The chemical problem at this site is a mixed surface. On the target, an HTH tetR-type domain-containing protein, helices and a neighboring loop present alanines, leucines and prolines among histidines and charged residues, so a binder has to cover nonpolar ground while accommodating the polar groups beside it.

Target sequence: MTTEAPAGGPRRTSLATKDAILVAARERFAADGYERATIRAIARDAGIDPSMVMRYFGNKEGLFAAASAIDLRIPKADELPVEGLGAALVAHFLDRWESDDVLTALLRVGVTNAVGAERVQAIFAEQLVAVATGVCPDPSDAPRRAALVASQILGMAMARYVLRFPPAVAMPHSEVIAWLAPTVQRYLTAEGP

The starting design, a helical minibinder of 63 residues: MTERERRIKELKEELSELKKEYYAIIIDIGKNGASERTKRELAEVEREMDETQELLREAQAQQ

Predicted structure:
């Protein structure tokens, strides 16, 4: 017997259906990682037809972008000397990128999918704005300063972890920190350009 | 406090102190560049943090 719609079963709104899919997706991506997670498995976990998942989110990349609730776990600015934040941020993101494949997967999706790009923007810019707000000379400048910091972090990550330029891959963490920390620090705390 | 709980507490305290040392080295590198001395110090503290973290995971898993 084929079931085209839940006759006699509880109805779901479009929003409630999307939420169920996102919950299942977050759990599956966390358990299996990006590569092994599948639309079919996520749909099964949510009790939803795979075609509905595709209708709402397009593909696995779009679903991942929508489901990604990634805490970057950025060290709080008030726990470190202000003059050390540039170095601490560079060191933190090197460790964060190397701890699992989630951020690399997010970055790959972000460059190939408009929904993913908006998600990368929300995750990186918003979380870095909090850092910049705490330390920059004029808090109204914090979004712009955070975007500049993000440009350096994402550029380094693209070269080292996604595109894998041989010199970028080979560079020890200490040298990456030595080169990038002054630039990131300048974006956060300099009076101006 | 059990012996296991005391060991876990001691490992967490050691890890906390190693992280302070780690950030002091990281900040020095950001200000002054990576000398051969600071590269060695960074490698040493990273090794100690990894070892301490592994011991902590083992102690926490002894149930």

All structures here, and all verdicts on whether an edit helps, hurts or does nothing, are computed rather than measured. Each mutant is built on and compared with the best design so far, called the template.

## Mutant 1: E48L

E48L, placed in the starting template, leaves predicted binding about where it was. Neither glutamate nor leucine at this position on the binder's second helix keeps steady contact with the target, which probably explains why removing the charge matters so little. The edit is not kept.

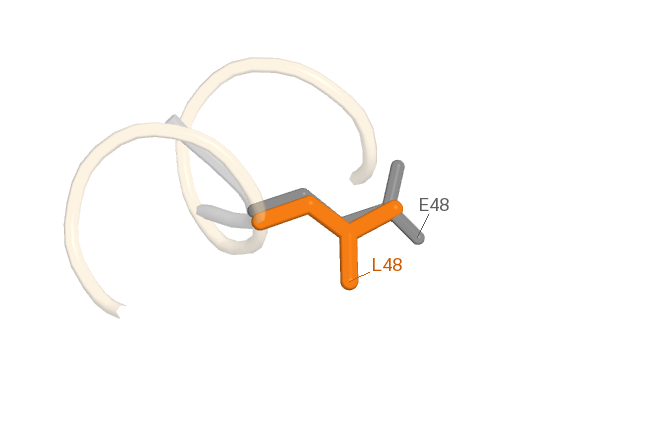
The binder's E48L edit, with the old side chain gray and the new one orange; target residues, blue in other close-ups, are too distant to appear. In every panel, a dashed line is a polar contact in that particular model; the discussion ignores those that don't recur across predictions.

## Mutant 2: R7T and Y23Q

Set against the template, the R7T/Y23Q mutant is predicted to bind less well. Both edits lie on the binder's first helix, where R7 has no lasting target contact but Y23 rests against target L80 and A88. The mutant cannot be placed reliably on the target. Replacing an aromatic ring with a polar amide on a nonpolar patch is the likelier cause, though the pair does not isolate it. Both edits are dropped.

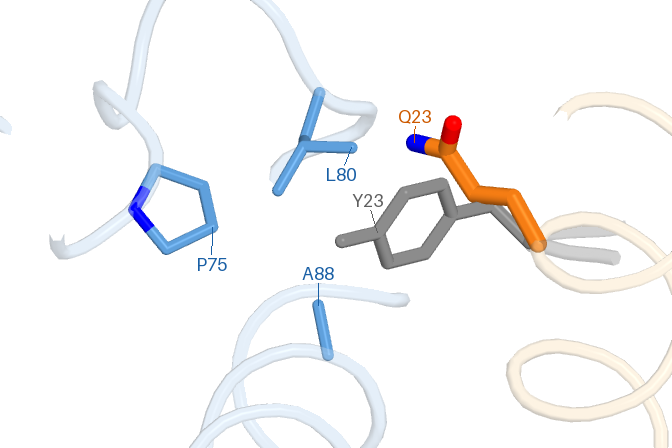
Binder edit Y23Q with target P75, L80 and A88.

## Mutant 3: I26Q and G33A

Engineered into the template, I26Q and G33A greatly loosen predicted binding. Binder I26, on the first helix, lies against target A87, A91 and I177, while G33 in the binder's loop only grazes target A178. No dependable bound arrangement emerges for the mutant. Glutamine may be too polar for that patch, or the loop may need glycine's flexibility. The template stands.

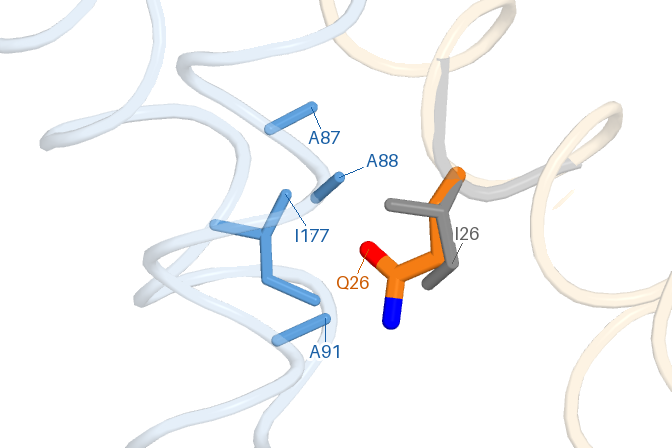
Binder edit I26Q, laid onto the earlier design's pose, with target A87, A88, A91 and I177.

## Mutant 4: Y22F

The modelled interaction of the Y22F mutant loses strength against the template. Binder Y22, on the first helix, hydrogen bonds to target D95. Phenylalanine keeps the ring but lacks the hydroxyl, and with it the binder's placement becomes uncertain. This suggests that the hydroxyl helps hold the binder in register. Tyrosine stays.

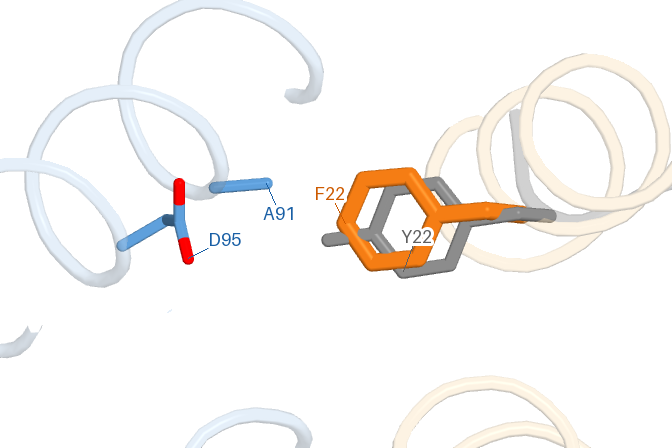
Binder edit Y22F with target A91 and D95.

## Mutant 5: I26A and E54R

Placing I26A and E54R in the template gives a large favorable shift in predicted binding. Where binder I26 touches target A87, A91 and I177, the smaller A26 rests only on I177. Position 54, on the binder's second helix, has no steady target partner before or after.

Meanwhile, binder Y22 trades its hydrogen bond to target D95 for one to the backbone of target A91, and also settles against that residue. Binder K19 comes near the like charge of target R73, presumably a cost. A smaller side chain at 26 may let the helix seat better, and E54R may improve longer-range electrostatics, but their effects cannot be separated. Both edits enter the template.

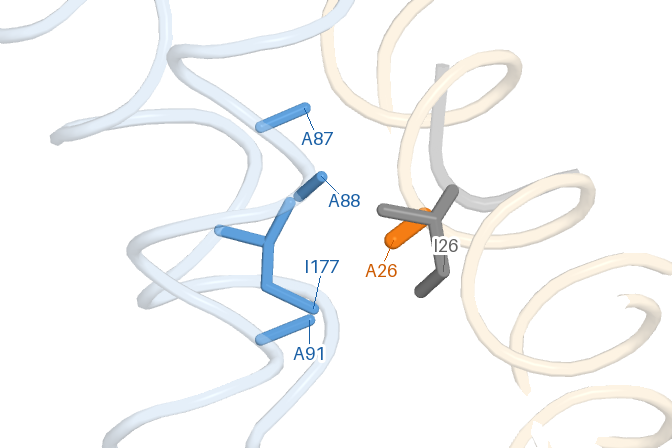
Binder edit I26A with target A87, A88, A91 and I177.

## Mutant 6: Y22L and Y23I

Compared with the new template, the Y22L/Y23I mutant has far inferior predicted binding. In the template, binder Y22 bonds to the target backbone and leans on target A91 and D95. Binder Y23 nestles among target P75, L80, A88 and H92, and hydrogen bonds to that histidine. The mutant has no trustworthy docked position. Leucine and isoleucine offer neither rings nor hydroxyls, so hydrophobicity alone seems insufficient for this pair. Neither is kept.

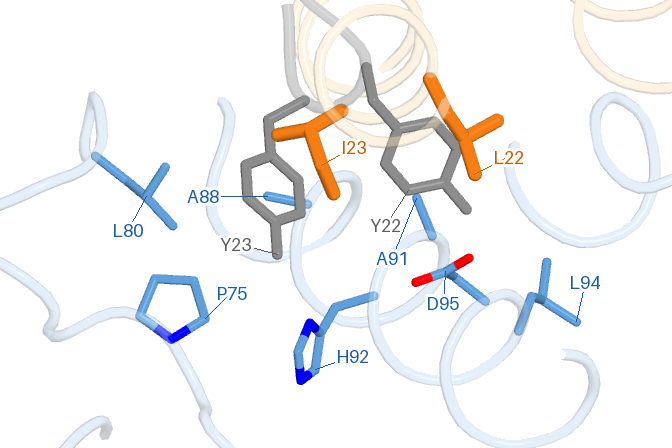
Binder edits Y22L and Y23I with target P75, L80, A88, A91, H92, L94 and D95.

## Mutant 7: A26S and L42Y

Introduced together, A26S and L42Y loosen computed binding. Binder A26 sits against target I177, whereas serine only brushes target A87, A91 and I177. On the binder's second helix, L42 touches target H173 and S174, while tyrosine lies against H173 and I177 and hydrogen bonds to H173.

Binder E46 also approaches the like charge of target E98, although binder K19 moves clear of target R73. Poorer packing at 26 or the new repulsion could outweigh the added hydrogen bond, but neither edit can be blamed alone. The template is unchanged.

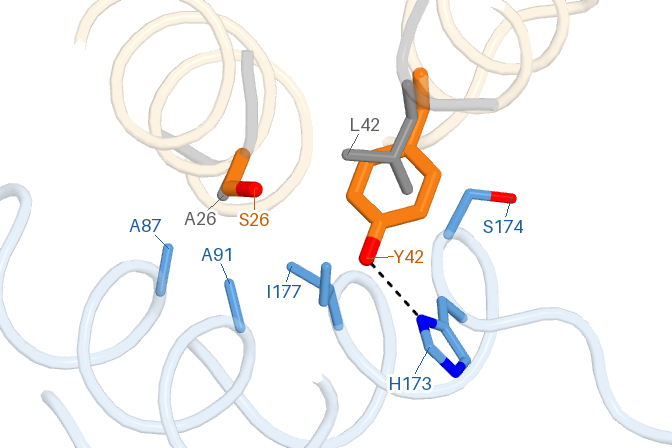
Binder edits A26S and L42Y with target A87, A91, H173, S174 and I177.

## Mutant 8: Y23Q and I27E

With Y23Q and I27E, the predicted interaction is much weaker than the template's. The edits remove the binder ring that reaches from target P75 to H92, along with the first-helix isoleucine that covers target P81 and G84. Where the mutant would sit is unresolved. An amide and a carboxylate are costly to strip of water and probably suit this largely nonpolar surface poorly. Both are discarded.

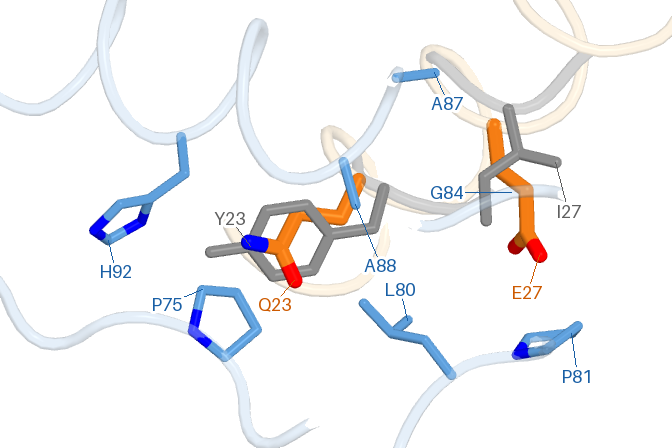
Binder edits Y23Q and I27E with target P75, L80, P81, G84, A87, A88 and H92.

## Mutant 9: Y23W

Y23W, placed alone in the template, shifts predicted binding sharply for the worse. Tryptophan retains contact with target P75 but loses tyrosine's packing against L80, A88 and H92, and the hydrogen bond to H92. Binder Y22 also leaves the target's A91 backbone and D95, bonding to target H173 instead.

Binder K19 gains a salt bridge to target D95, and binder D50 moves away from that same acid, yet these changes do not compensate. The larger ring apparently cannot fit where tyrosine does, so Y23 remains.

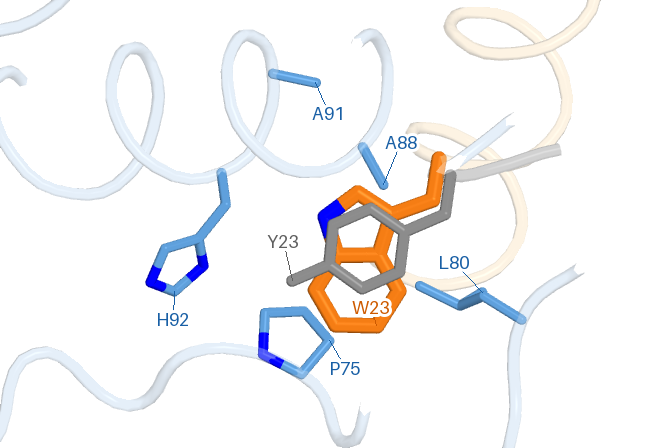
Binder edit Y23W with target P75, L80, A88, A91 and H92.

## Mutant 10: Y23L and G30V

Against the template, the Y23L/G30V mutant comes out far inferior in modelled binding. Leucine cannot reproduce binder Y23's flat ring or its hydrogen bond to target H92. Binder G30, on the first helix, skims target A87, I177, A181 and P182, so a branched valine may lack room. The mutant's geometry is too uncertain to show which matters, and neither edit is retained.

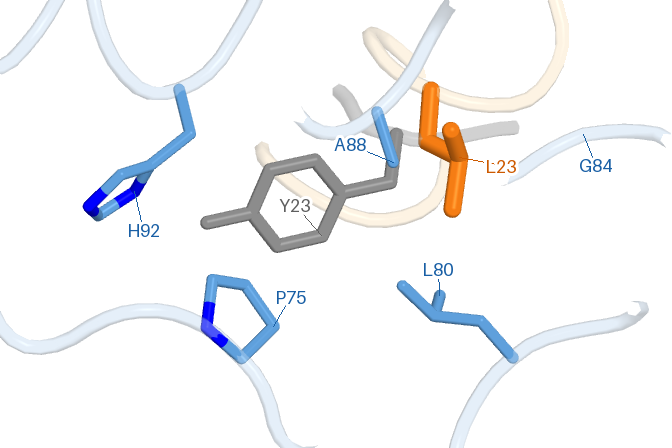
Binder edit Y23L with target P75, L80, G84, A88 and H92.

## Mutant 11: A34I

Built into the template, A34I weakens predicted binding. In the binder's loop, alanine touches target S174, and isoleucine extends that contact to E175 and A178. Elsewhere, binder Y23 loses target L80 and picks up A91, while binder Y22 gains a hydrogen bond to target H173. Target D95 pairs with binder K19 and is no longer close to binder D50.

These mostly favorable-looking contacts do not readily explain the loss, though added bulk may nudge Y23 out of its seat. Alanine is retained.

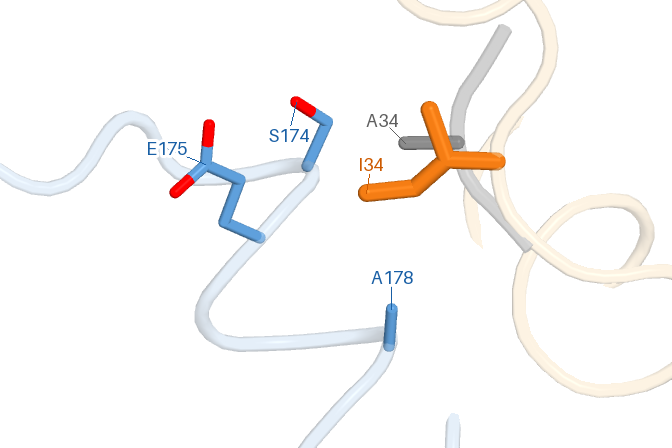
Binder edit A34I with target S174, E175 and A178.

## Mutant 12: K39R

The K39R mutant's predicted interaction keeps roughly the strength of the template's. On the binder's second helix, lysine forms a salt bridge with target E175, whereas arginine lies against target P172. Either the exchange is about even or neither contact contributes much. The template keeps lysine.

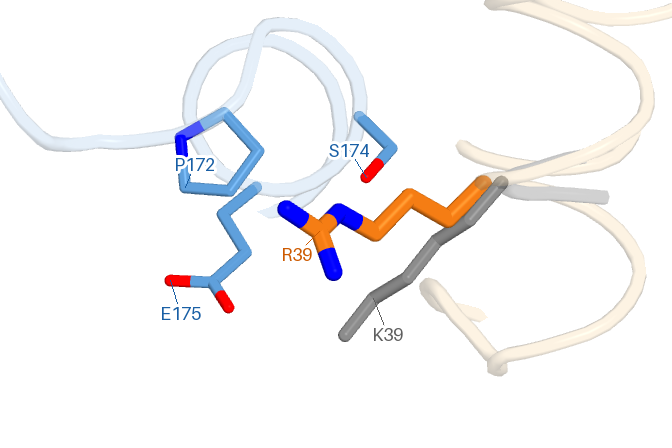
Binder edit K39R with target P172, S174 and E175.

## Mutant 13: Q53R

Placed in the template, Q53R shifts predicted binding favorably. Glutamine at this second-helix position has no steady target contact, but arginine forms a salt bridge with target D95. The close approach between binder D50 and that aspartate also disappears. A long, positive side chain thus appears to supply attraction while easing repulsion. Q53R joins the template.

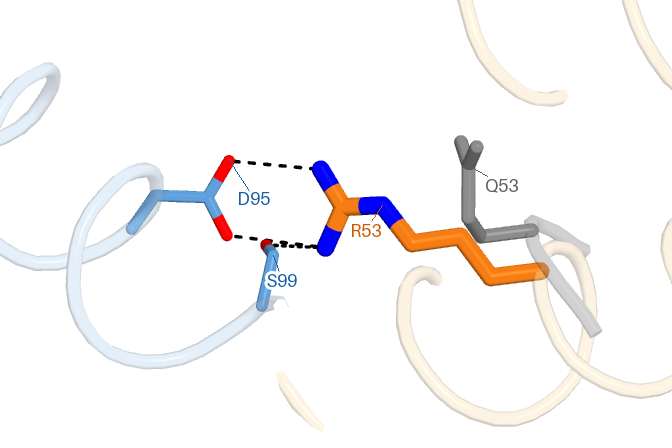
Binder edit Q53R with target D95 and S99.

## Mutant 14: K9A

Set beside the updated template, the K9A mutant is practically indistinguishable in predicted binding. Neither lysine nor alanine at this first-helix position engages the target consistently, so there seems to be little to gain or lose. The edit is left out.

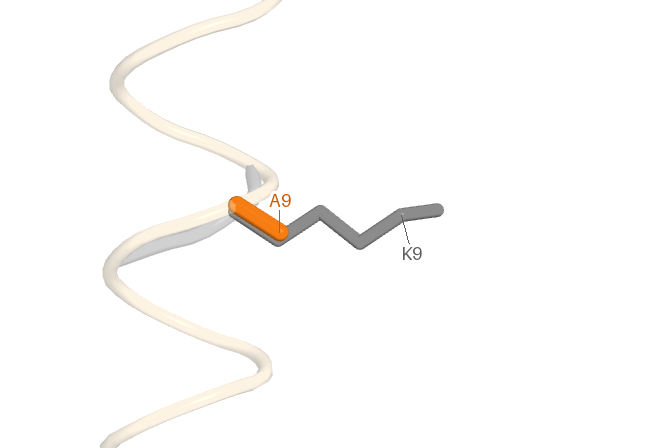
Binder edit K9A, with no target residue near enough to draw.

## Mutant 15: E36D and E48L

Engineered into the template, E36D and E48L roughly preserve computed binding. Both positions on the binder's second helix lack steady target contacts before and after, which fits the indifference to shortening one acid and removing another. Neither edit is carried forward.

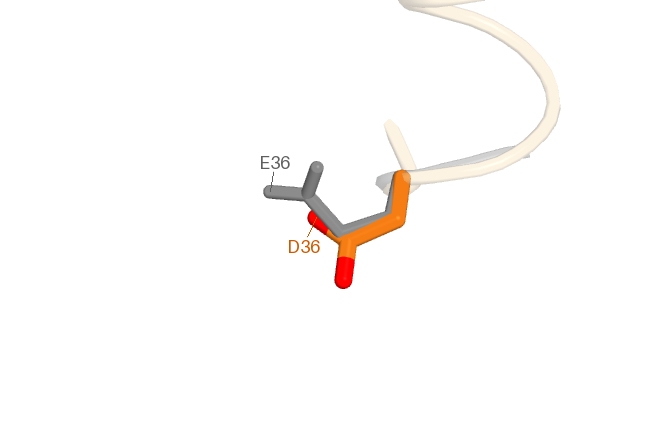
Binder edit E36D, with no target residue within drawing range.

## Mutant 16: Q60E

The modelled interaction of the Q60E mutant is about as strong as the template's. Near the end of the binder's second helix, neither side chain holds a target contact, so the added negative charge is probably too remote to matter. Glutamine stays.

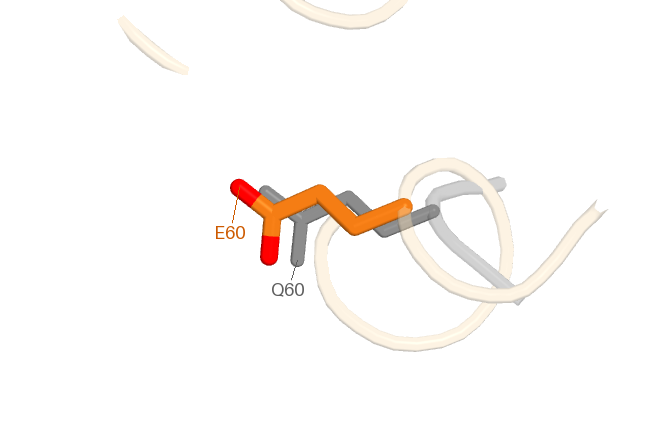
Binder edit Q60E, with no target residue close enough to show.

## Mutant 17: K39R and R53K

K39R and R53K, placed together in the template, leave predicted binding about where it was. In this template binder K39 only grazes target S174, and arginine again rests on target P172. Binder K53 keeps the salt bridge to target D95 and adds a hydrogen bond to target S99, while binder D50 returns to the vicinity of D95. Lysine seems able to stand in for arginine at 53, at least in this pairing. Neither edit is adopted.

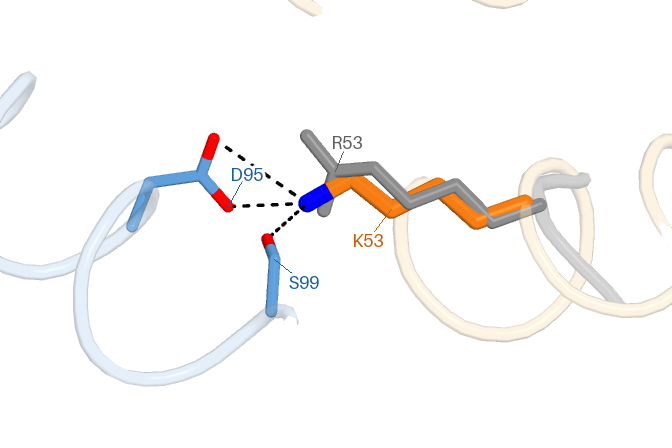
Binder edit R53K with target D95 and S99.

## The resulting design

The best design overall is mutant 13, which carries I26A, Q53R and E54R. It is predicted to bind far better than the starting design, and its interface is modelled with confidence.

Final sequence: MTERERRIKELKEELSELKKEYYAIAIDIGKNGASERTKRELAEVEREMDETRRLLREAQAQQ

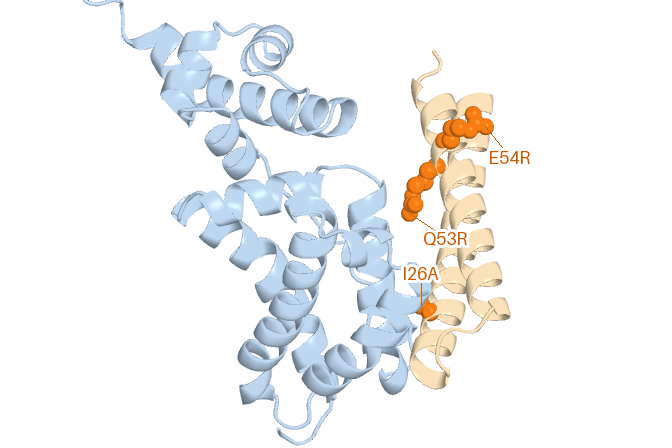
The whole final complex, with the target pale blue, the binder pale orange and side chains that differ from the start as orange spheres.

## What this target wants

The predictions favor tyrosines at binder positions 22 and 23, each combining ring packing with a hydrogen bond, to the target's A91 backbone and H92 respectively. They also favor a long positive side chain at binder 53, within reach of target D95. Small, nonpolar alanine looks best among the residues tried at binder 26, although its gain comes together with E54R.

Around this core, binder I27 covers target P81 and G84, and binder A34 touches target S174. Binder I29 lies against target S174, I177 and A178, while binder L42 and E46 meet target H173, the latter with a hydrogen bond. I29 and E46 are never varied, so their preferences are unknown.

The predictions argue against removing the hydroxyl at binder 22, enlarging the ring at 23 or adding bulk at 34. With less certainty, because the edits come in pairs, they disfavor aliphatic replacements for the tyrosines, polar side chains at 26 and 27, glutamine at 23, valine at 30 and tyrosine at 42. Extra contacts deserve caution if they come at the price of moving Y23 off target L80.